# Designing a minibinder for ribonuclease P protein subunit p14

The target is ribonuclease P protein subunit p14 from Syngnathus.

Target sequence: MNPESTDEPIVYRSVVLKDVAPYQYMKVCLVLEDKSTKVSEVDLKYFIISGLKSLHGEVGAALHFDVFKYDEDTLTAFLRVSKSGLVKLWSSLTLLGFYNNQCCAFRVLQVSPFLLSLTGNSRELELD

Starting binder: SSREELRREQEANAAEAAELLRELGRSPSEIIRLVRSMQGMSEEELRRIAPDFFAEAEAAEANN

This is the structural model for those sequences.
Amino acid sequence: MNPESTDEPIVYRSVVLKDVAPYQYMKVCLVLEDKSTKVSEVDLKYFIISGLKSLHGEVGAALHFDVFKYDEDTLTAFLRVSKSGLVKLWSSLTLLGFYNNQCCAFRVLQVSPFLLSLTGNSRELELD
Amino acid sequence: SSREELRREQEANAAEAAELLRELGRSPSEIIRLVRSMQGMSEEELRRIAPDFFAEAEAAEANN
């Protein structure tokens, strides 16, 4: 469906509120020694929870976060967490070094209070 | 090699994790224990990649 717009150059984006939403967003990539390893979204979330528990105990294991986008081919995940939980999640990601006895590392590619910043360009973002 | 590159990433991550844990108020000795257990690093390796952190930890121990 192609809406036709022939006039008026004024296209407003909604006014972006600089007040921070209650969430922080992280773009992360899991790097593994064996590149053929398959990691499902469920496995990824469980792995991150295990790090939270090891590092921060049962309080950490109870920390709520979402994996709201995940690419199994690149092992790239987009996480959402409360502002107060960001440093706990971030420390757990950086300290996780072994996945099923295989050497690994998380790359924290971007951290932002705004979801659109994670894609690098709002016009290229396609949410479905 | 890709193994060496991954090892370098793990070392950088361990240093960053130590800083984040310090921001959370963890003691230096607890941070050292956690980094060693979760990353499999020796104390010597951690001293090499985070020397200022160990100087701070030793100062805290001297006061106890």

All structures and binding outcomes here are computed predictions, not laboratory measurements.

## Trial 1: What happens with threonine in place of Asn13, tyrosine in place of Met38 and lysine in place of Gln39?

The binder's Asn13, in helix 1, touches the target's Thr94 and hydrogen-bonds to its Phe106 backbone. In helix 2, Met38 rests against the target's Ser54, Leu55 and Leu95, while Gln39 touches Leu95 and bonds to the backbones of Thr94 and Leu95.

Prediction: The combination is favored by the calculation and becomes the parent, the design on which later replacements are made. Thr13 keeps only Thr94. Tyr38 hydrogen-bonds to Ser54, Lys39 bonds to the Thr94 and Leu96 backbones, and both touch Leu95. Elsewhere, the binder's Glu5 and Glu23 gain contacts with the target's Arg107 and Val87, respectively. This trial cannot credit any single replacement.

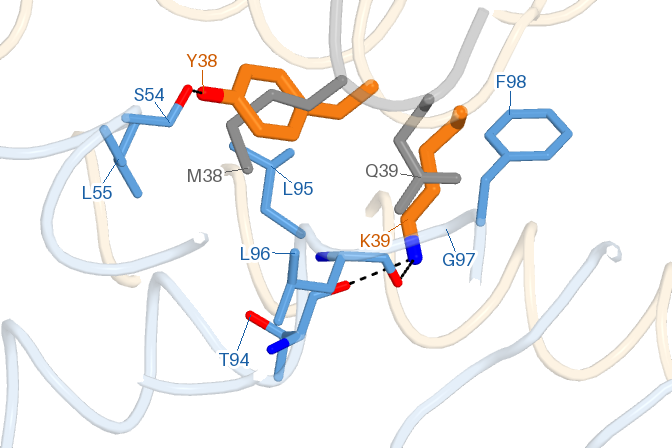
Tyrosine at 38 and lysine at 39 near the target's Ser54, Thr94 and Leu95, with old side chains gray, new ones orange and target residues blue. Each close-up shows one of several predicted models, with close polar atoms joined by dashes; some don't hold up in repeat predictions, and the text doesn't count them.

## Trial 2: How does aspartate fare in place of Glu5?

The parent's Glu5, early in helix 1, forms a salt bridge with the target's Arg107.

Prediction: The calculation sees little difference, so the parent stays. The shorter aspartate makes no lasting contact, suggesting that this bridge is dispensable.

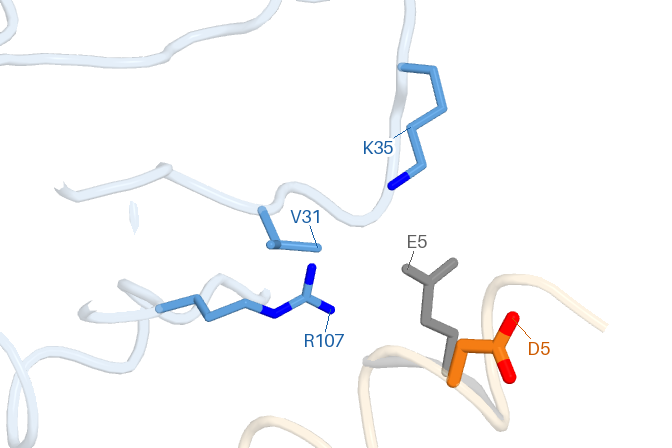
Aspartate in place of Glu5, with the target's Val31, Lys35 and Arg107.

## Trial 3: What about methionine in place of Tyr38?

Tyr38 hydrogen-bonds to the target's Ser54 and leans on Leu95.

Prediction: This reversal is expected to hurt and is dropped. Methionine touches Ser54, Leu55 and Leu95 but loses the hydrogen bond. Tyrosine therefore helps in this setting, perhaps by pairing a broad ring with a polar tip.

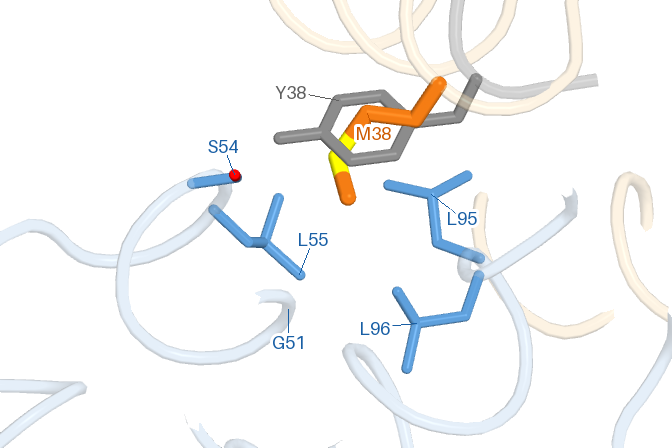
Methionine in place of Tyr38, beside the target's Ser54, Leu55 and Leu95.

## Trial 4: What follows from alanine in place of Glu9, valine in place of Ala17 and methionine in place of Leu24?

All three lie in the binder's helix 1. Glu9 forms a salt bridge with the target's Arg107, Ala17 meets its Thr94 and Leu95, and Leu24 meets its Val87 and Lys88.

Prediction: The set comes out behind the parent and is not kept. Ala9 loses the bridge, Val17 adds Ser91 and Met24 adds His56, while the binder's Leu20 and Glu23 slip off Val87. Lost charge pairing or crowding could be responsible, but the effects cannot be separated.

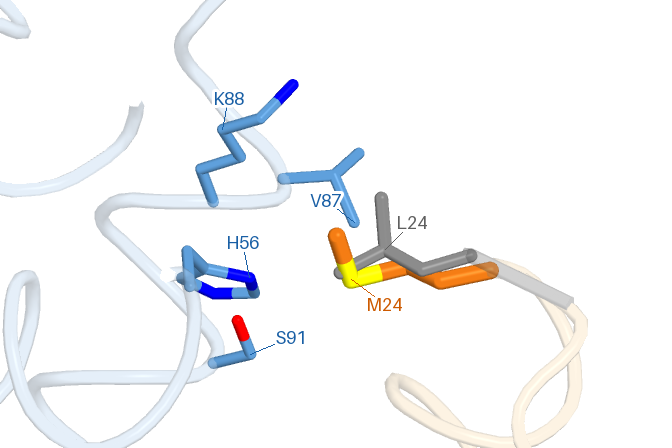
Methionine in place of Leu24, with the target's His56, Val87, Lys88 and Ser91.

## Trial 5: How does leucine do in place of Tyr38?

The parent's tyrosine links the target's Ser54, through a hydrogen bond, with Leu95, through packing.

Prediction: The leucine variant is expected to be a much weaker binder, so tyrosine stays. Leucine contacts Ser54, Leu55 and Leu95, and its backbone bonds to that of Gly97, but the Ser54 bond disappears, as does the bond from the binder's Lys39 to Leu96. As with methionine, nonpolar contact alone seems insufficient, and leucine's branched shape may fit less well.

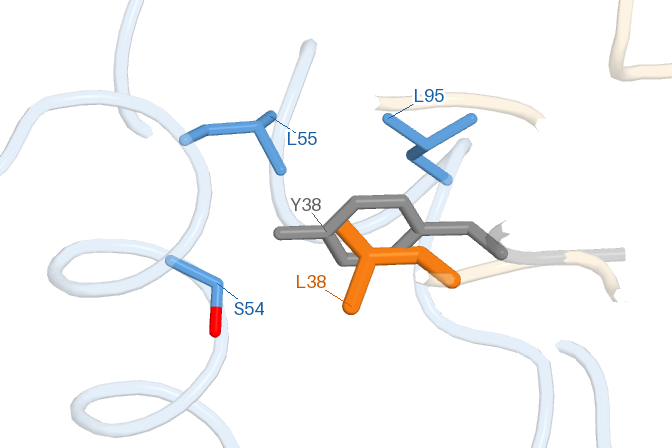
Leucine in place of Tyr38, near the target's Ser54, Leu55 and Leu95.

## Trial 6: What does arginine do in place of Ala15?

Ala15, in the binder's helix 1, has no lasting contact with the target.

Prediction: The predicted effect is positive, and this becomes the parent. Arginine does not engage the target either, and the binder's Glu5 loses its bridge to the target's Arg107. Contacts do not explain the gain, though arginine might steady the glutamate-rich helix.

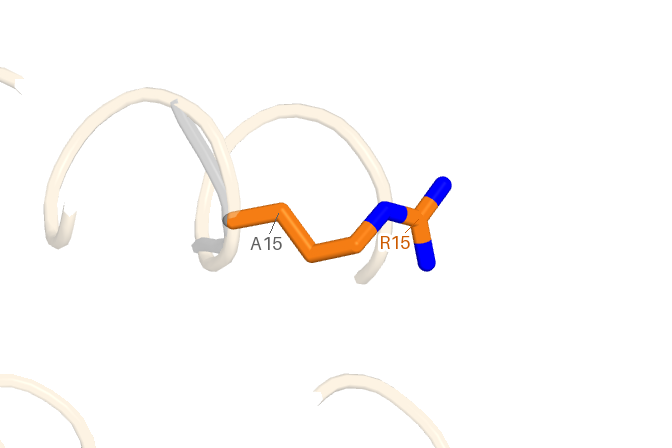
Arginine in place of Ala15, with no target residue near enough to draw.

## Trial 7: What happens with proline in place of Arg26?

Arg26, in the loop after the binder's first helix, hydrogen-bonds to the backbone of the target's Leu55.

Prediction: Proline is disfavored by the calculation and set aside. It makes no steady target contact. Unable to donate a hydrogen bond, it probably costs the loop an anchor and may also constrain its shape.

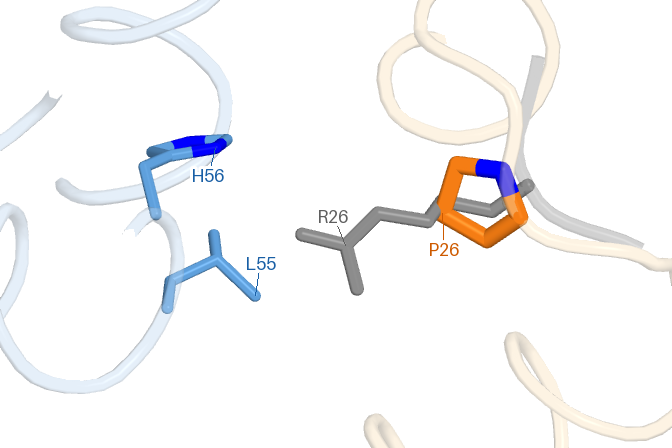
Proline in place of Arg26, beside the target's Leu55 and His56.

## Trial 8: How about glutamate in place of Asp52?

Asp52 sits in the binder's helix 4, out of contact with the target.

Prediction: The two designs come out about level, and aspartate stays. Glutamate also makes no contact, so keeping the same charge away from the interface plausibly changes little.

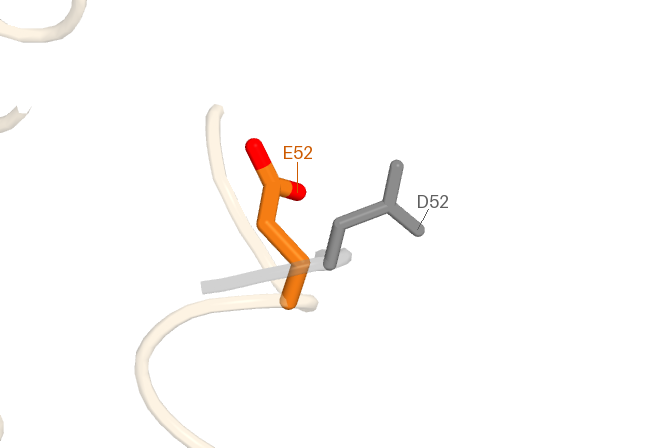
Glutamate in place of Asp52, with no target residue close enough to show.

## Trial 9: How does methionine fare in place of Leu20?

Leu20, in the binder's helix 1, nestles against the target's Val87, Trp90 and Ser91.

Prediction: The predicted effect is strongly negative, so leucine remains. Methionine keeps Trp90 and Ser91 but trades Val87 for Thr94. The binder's Glu23 also loses Val87, and its Leu24 loses Lys88. Both side chains are hydrophobic, so leucine's branched shape is probably what seats this stretch of helix.

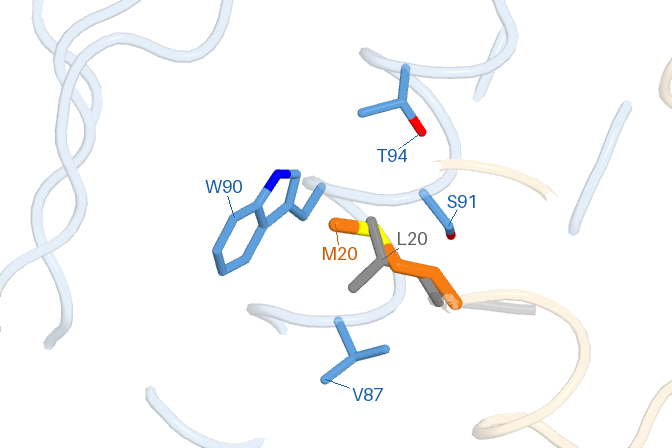
Methionine in place of Leu20, among the target's Val87, Trp90, Ser91 and Thr94.

## Trial 10: What about leucine in place of Ala50?

Ala50 lies in a binder loop and has no steady target contact.

Prediction: Leucine is expected to help, and the variant becomes the parent. It makes no target contact either, leaving the gain unexplained by the interface. Better packing within the binder is one possibility.

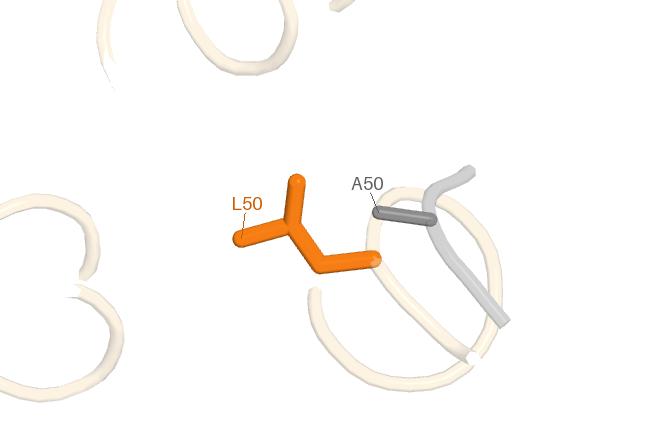
Leucine in place of Ala50, with no target residue within drawing range.

## Trial 11: What does tyrosine do in place of Leu6?

Leu6, near the start of the binder's helix 1, touches the target's Val31, Glu33, Cys103 and Cys104.

Prediction: Tyrosine comes out behind in the prediction and is discarded. Only the Cys103 contact survives, suggesting that the large ring cannot settle where leucine does.

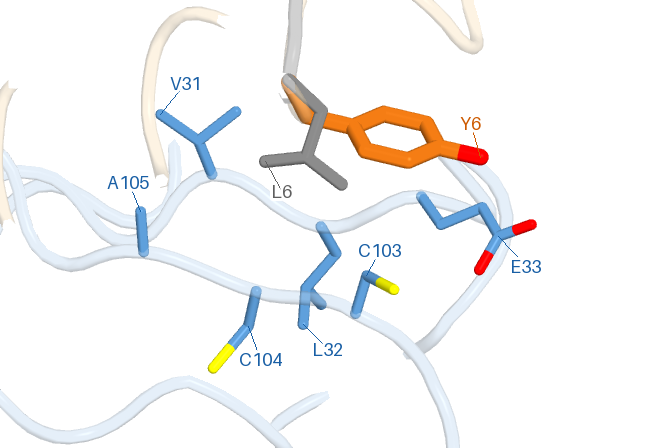
Tyrosine in place of Leu6, near the target's Val31, Glu33, Cys103 and Cys104.

## Trial 12: What happens with alanine in place of Gln10?

Gln10 reaches from the binder's helix 1 to hydrogen-bond with the backbones of the target's Gly97 and Cys104.

Prediction: No clear change is expected, and the parent stands. Alanine loses these bonds and only grazes Ala105. The bonds may do little more than repay the cost of shedding water.

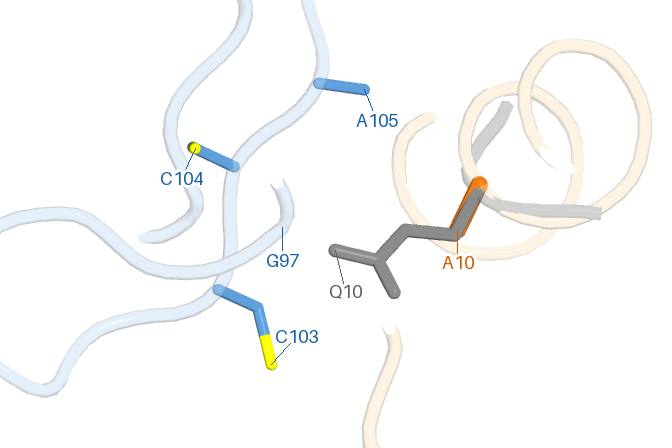
Alanine in place of Gln10, with the target's Gly97, Cys104 and Ala105.

## Trial 13: How does valine do in place of Leu6?

The parent's leucine covers the target's Val31, Glu33, Cys103 and Cys104.

Prediction: The calculation finds them roughly equal, so leucine stays. Valine keeps those contacts and adds Leu32, while the binder's Glu5 gains a salt bridge to the target's Lys35. Given the tyrosine result, this spot seems to suit compact aliphatic side chains.

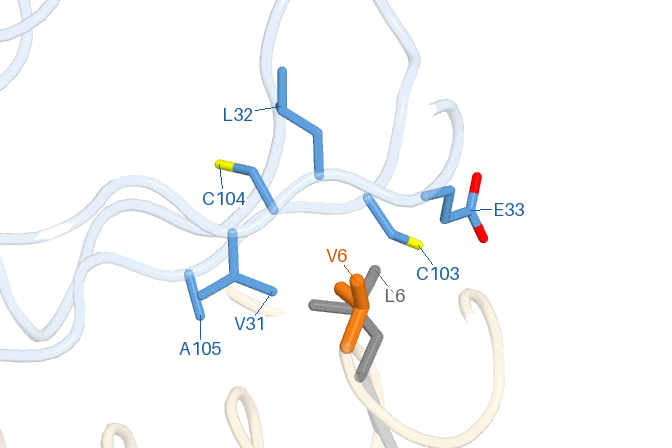
Valine in place of Leu6, beside the target's Val31, Leu32, Glu33, Cys103 and Cys104.

## Trial 14: What about methionine in place of Gln10?

The parent's glutamine bonds to the target's backbone at Gly97 and Cys104.

Prediction: The predicted effect is neutral, and glutamine is retained. Methionine gives up the bonds and rests on Cys103. Together with alanine, it suggests that the position tolerates varied side chains.

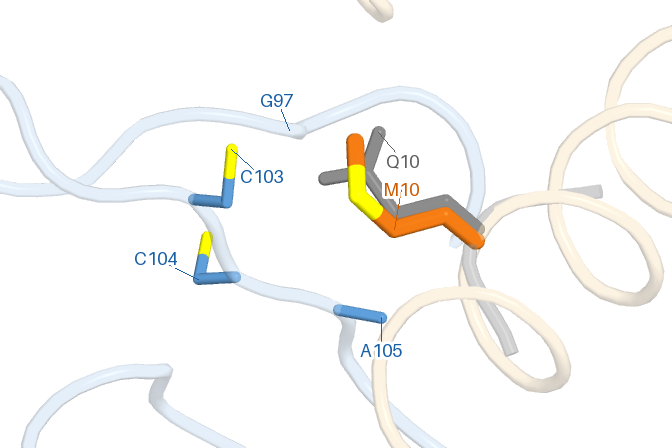
Methionine in place of Gln10, near the target's Gly97, Cys103 and Cys104.

## Trial 15: How does proline fare in place of Arg3?

Arg3, at the tip of the binder's helix 1, forms a salt bridge with the target's Glu33.

Prediction: Binding is expected to be about the same, and the parent is unchanged. Proline loses contact with the target. The bridge probably adds little, and a helix's first turn generally accepts proline.

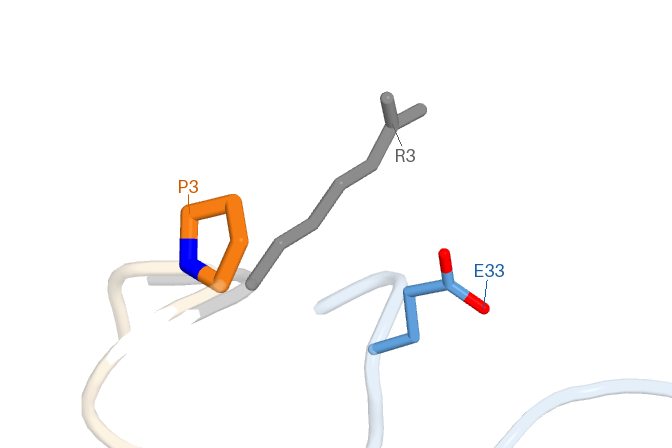
Proline in place of Arg3, with the target's Glu33.

## Trial 16: What does lysine do in place of Thr13?

Thr13, midway along the binder's helix 1, sits against the target's Thr94.

Prediction: Lysine is heavily disfavored by the calculation, and threonine stays. It keeps Thr94 and adds a hydrogen bond to the Phe106 backbone, so the contacts do not explain the loss. Confining a long, charged side chain near the target's Arg107 may be costly.

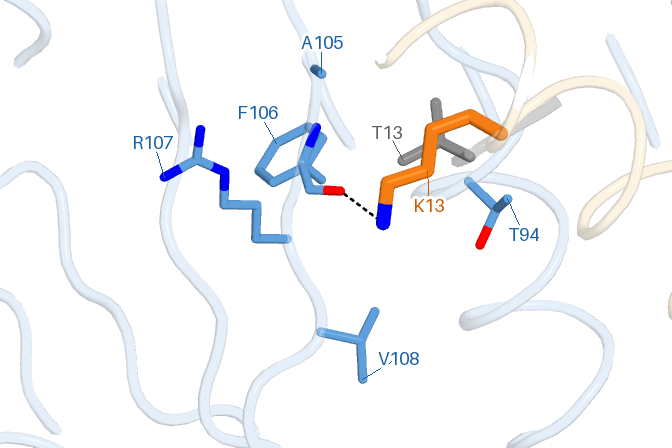
Lysine in place of Thr13, with the target's Thr94, Phe106 and Arg107.

## Trial 17: What follows from valine in place of Leu6, methionine in place of Leu20 and isoleucine in place of Leu21?

Along the binder's helix 1, Leu6 touches the target's Val31, Glu33, Cys103 and Cys104. Leu20 meets Val87, Trp90 and Ser91, and Leu21 meets Leu55 and Ser91.

Prediction: The combination falls far behind in the prediction and is not adopted. Val6 adds Leu32, Met20 trades Val87 for Thr94, and Ile21 trades Ser91 for Leu95. The binder's Glu16 also loses the target's Trp90 and Thr94. Met20, damaging by itself, is the likeliest cause, since Val6 alone is neutral. The effect of Ile21 remains unknown.

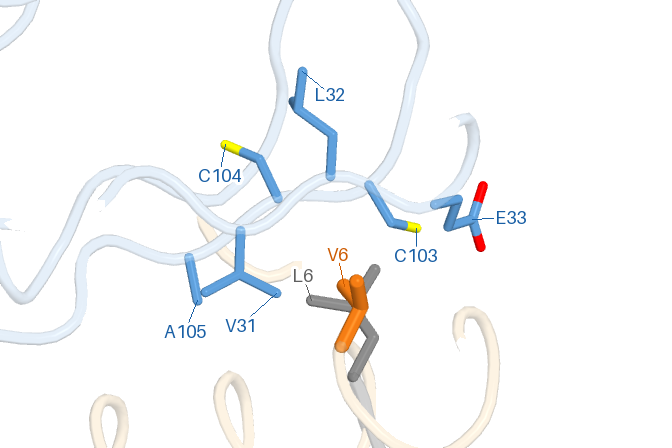
Valine in place of Leu6, with the target's Val31, Leu32, Glu33, Cys103 and Cys104.

## The final design

The best design is the one from trial 10, carrying Thr13, Arg15, Tyr38, Lys39 and Leu50. It comes out far ahead of the starting binder in the prediction, with a confidently modelled interface.

Final binder: SSREELRREQEATAREAAELLRELGRSPSEIIRLVRSYKGMSEEELRRILPDFFAEAEAAEANN

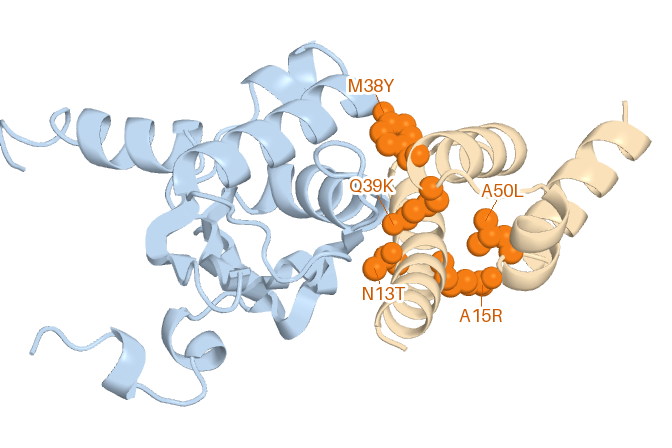
The final complex, with the target pale blue, the binder pale orange and side chains that differ from the start as orange spheres.

## What this target wants

The predictions favor leucine at binder position 20, against the target's Val87, Trp90 and Ser91, and tyrosine at 38, bonding to Ser54 while touching Leu95. They also favor a compact aliphatic residue at 6, threonine over lysine at 13, and arginine over proline at 26, where it bonds to the target's Leu55 backbone.

The binder's Ala17, Leu21, Leu24, Leu34 and Val35 supply further nonpolar contact, and Glu9, Glu16 and Lys39 add polar links, though none is tested alone. Positions 3, 5 and 10 tolerate losing their polar contacts. Away from the interface, Arg15 and Leu50 are expected to help.

The calculations argue against methionine at 20, leucine or methionine at 38, lysine at 13, tyrosine at 6 and proline at 26. Here, side-chain shape appears to matter more than simply adding contacts.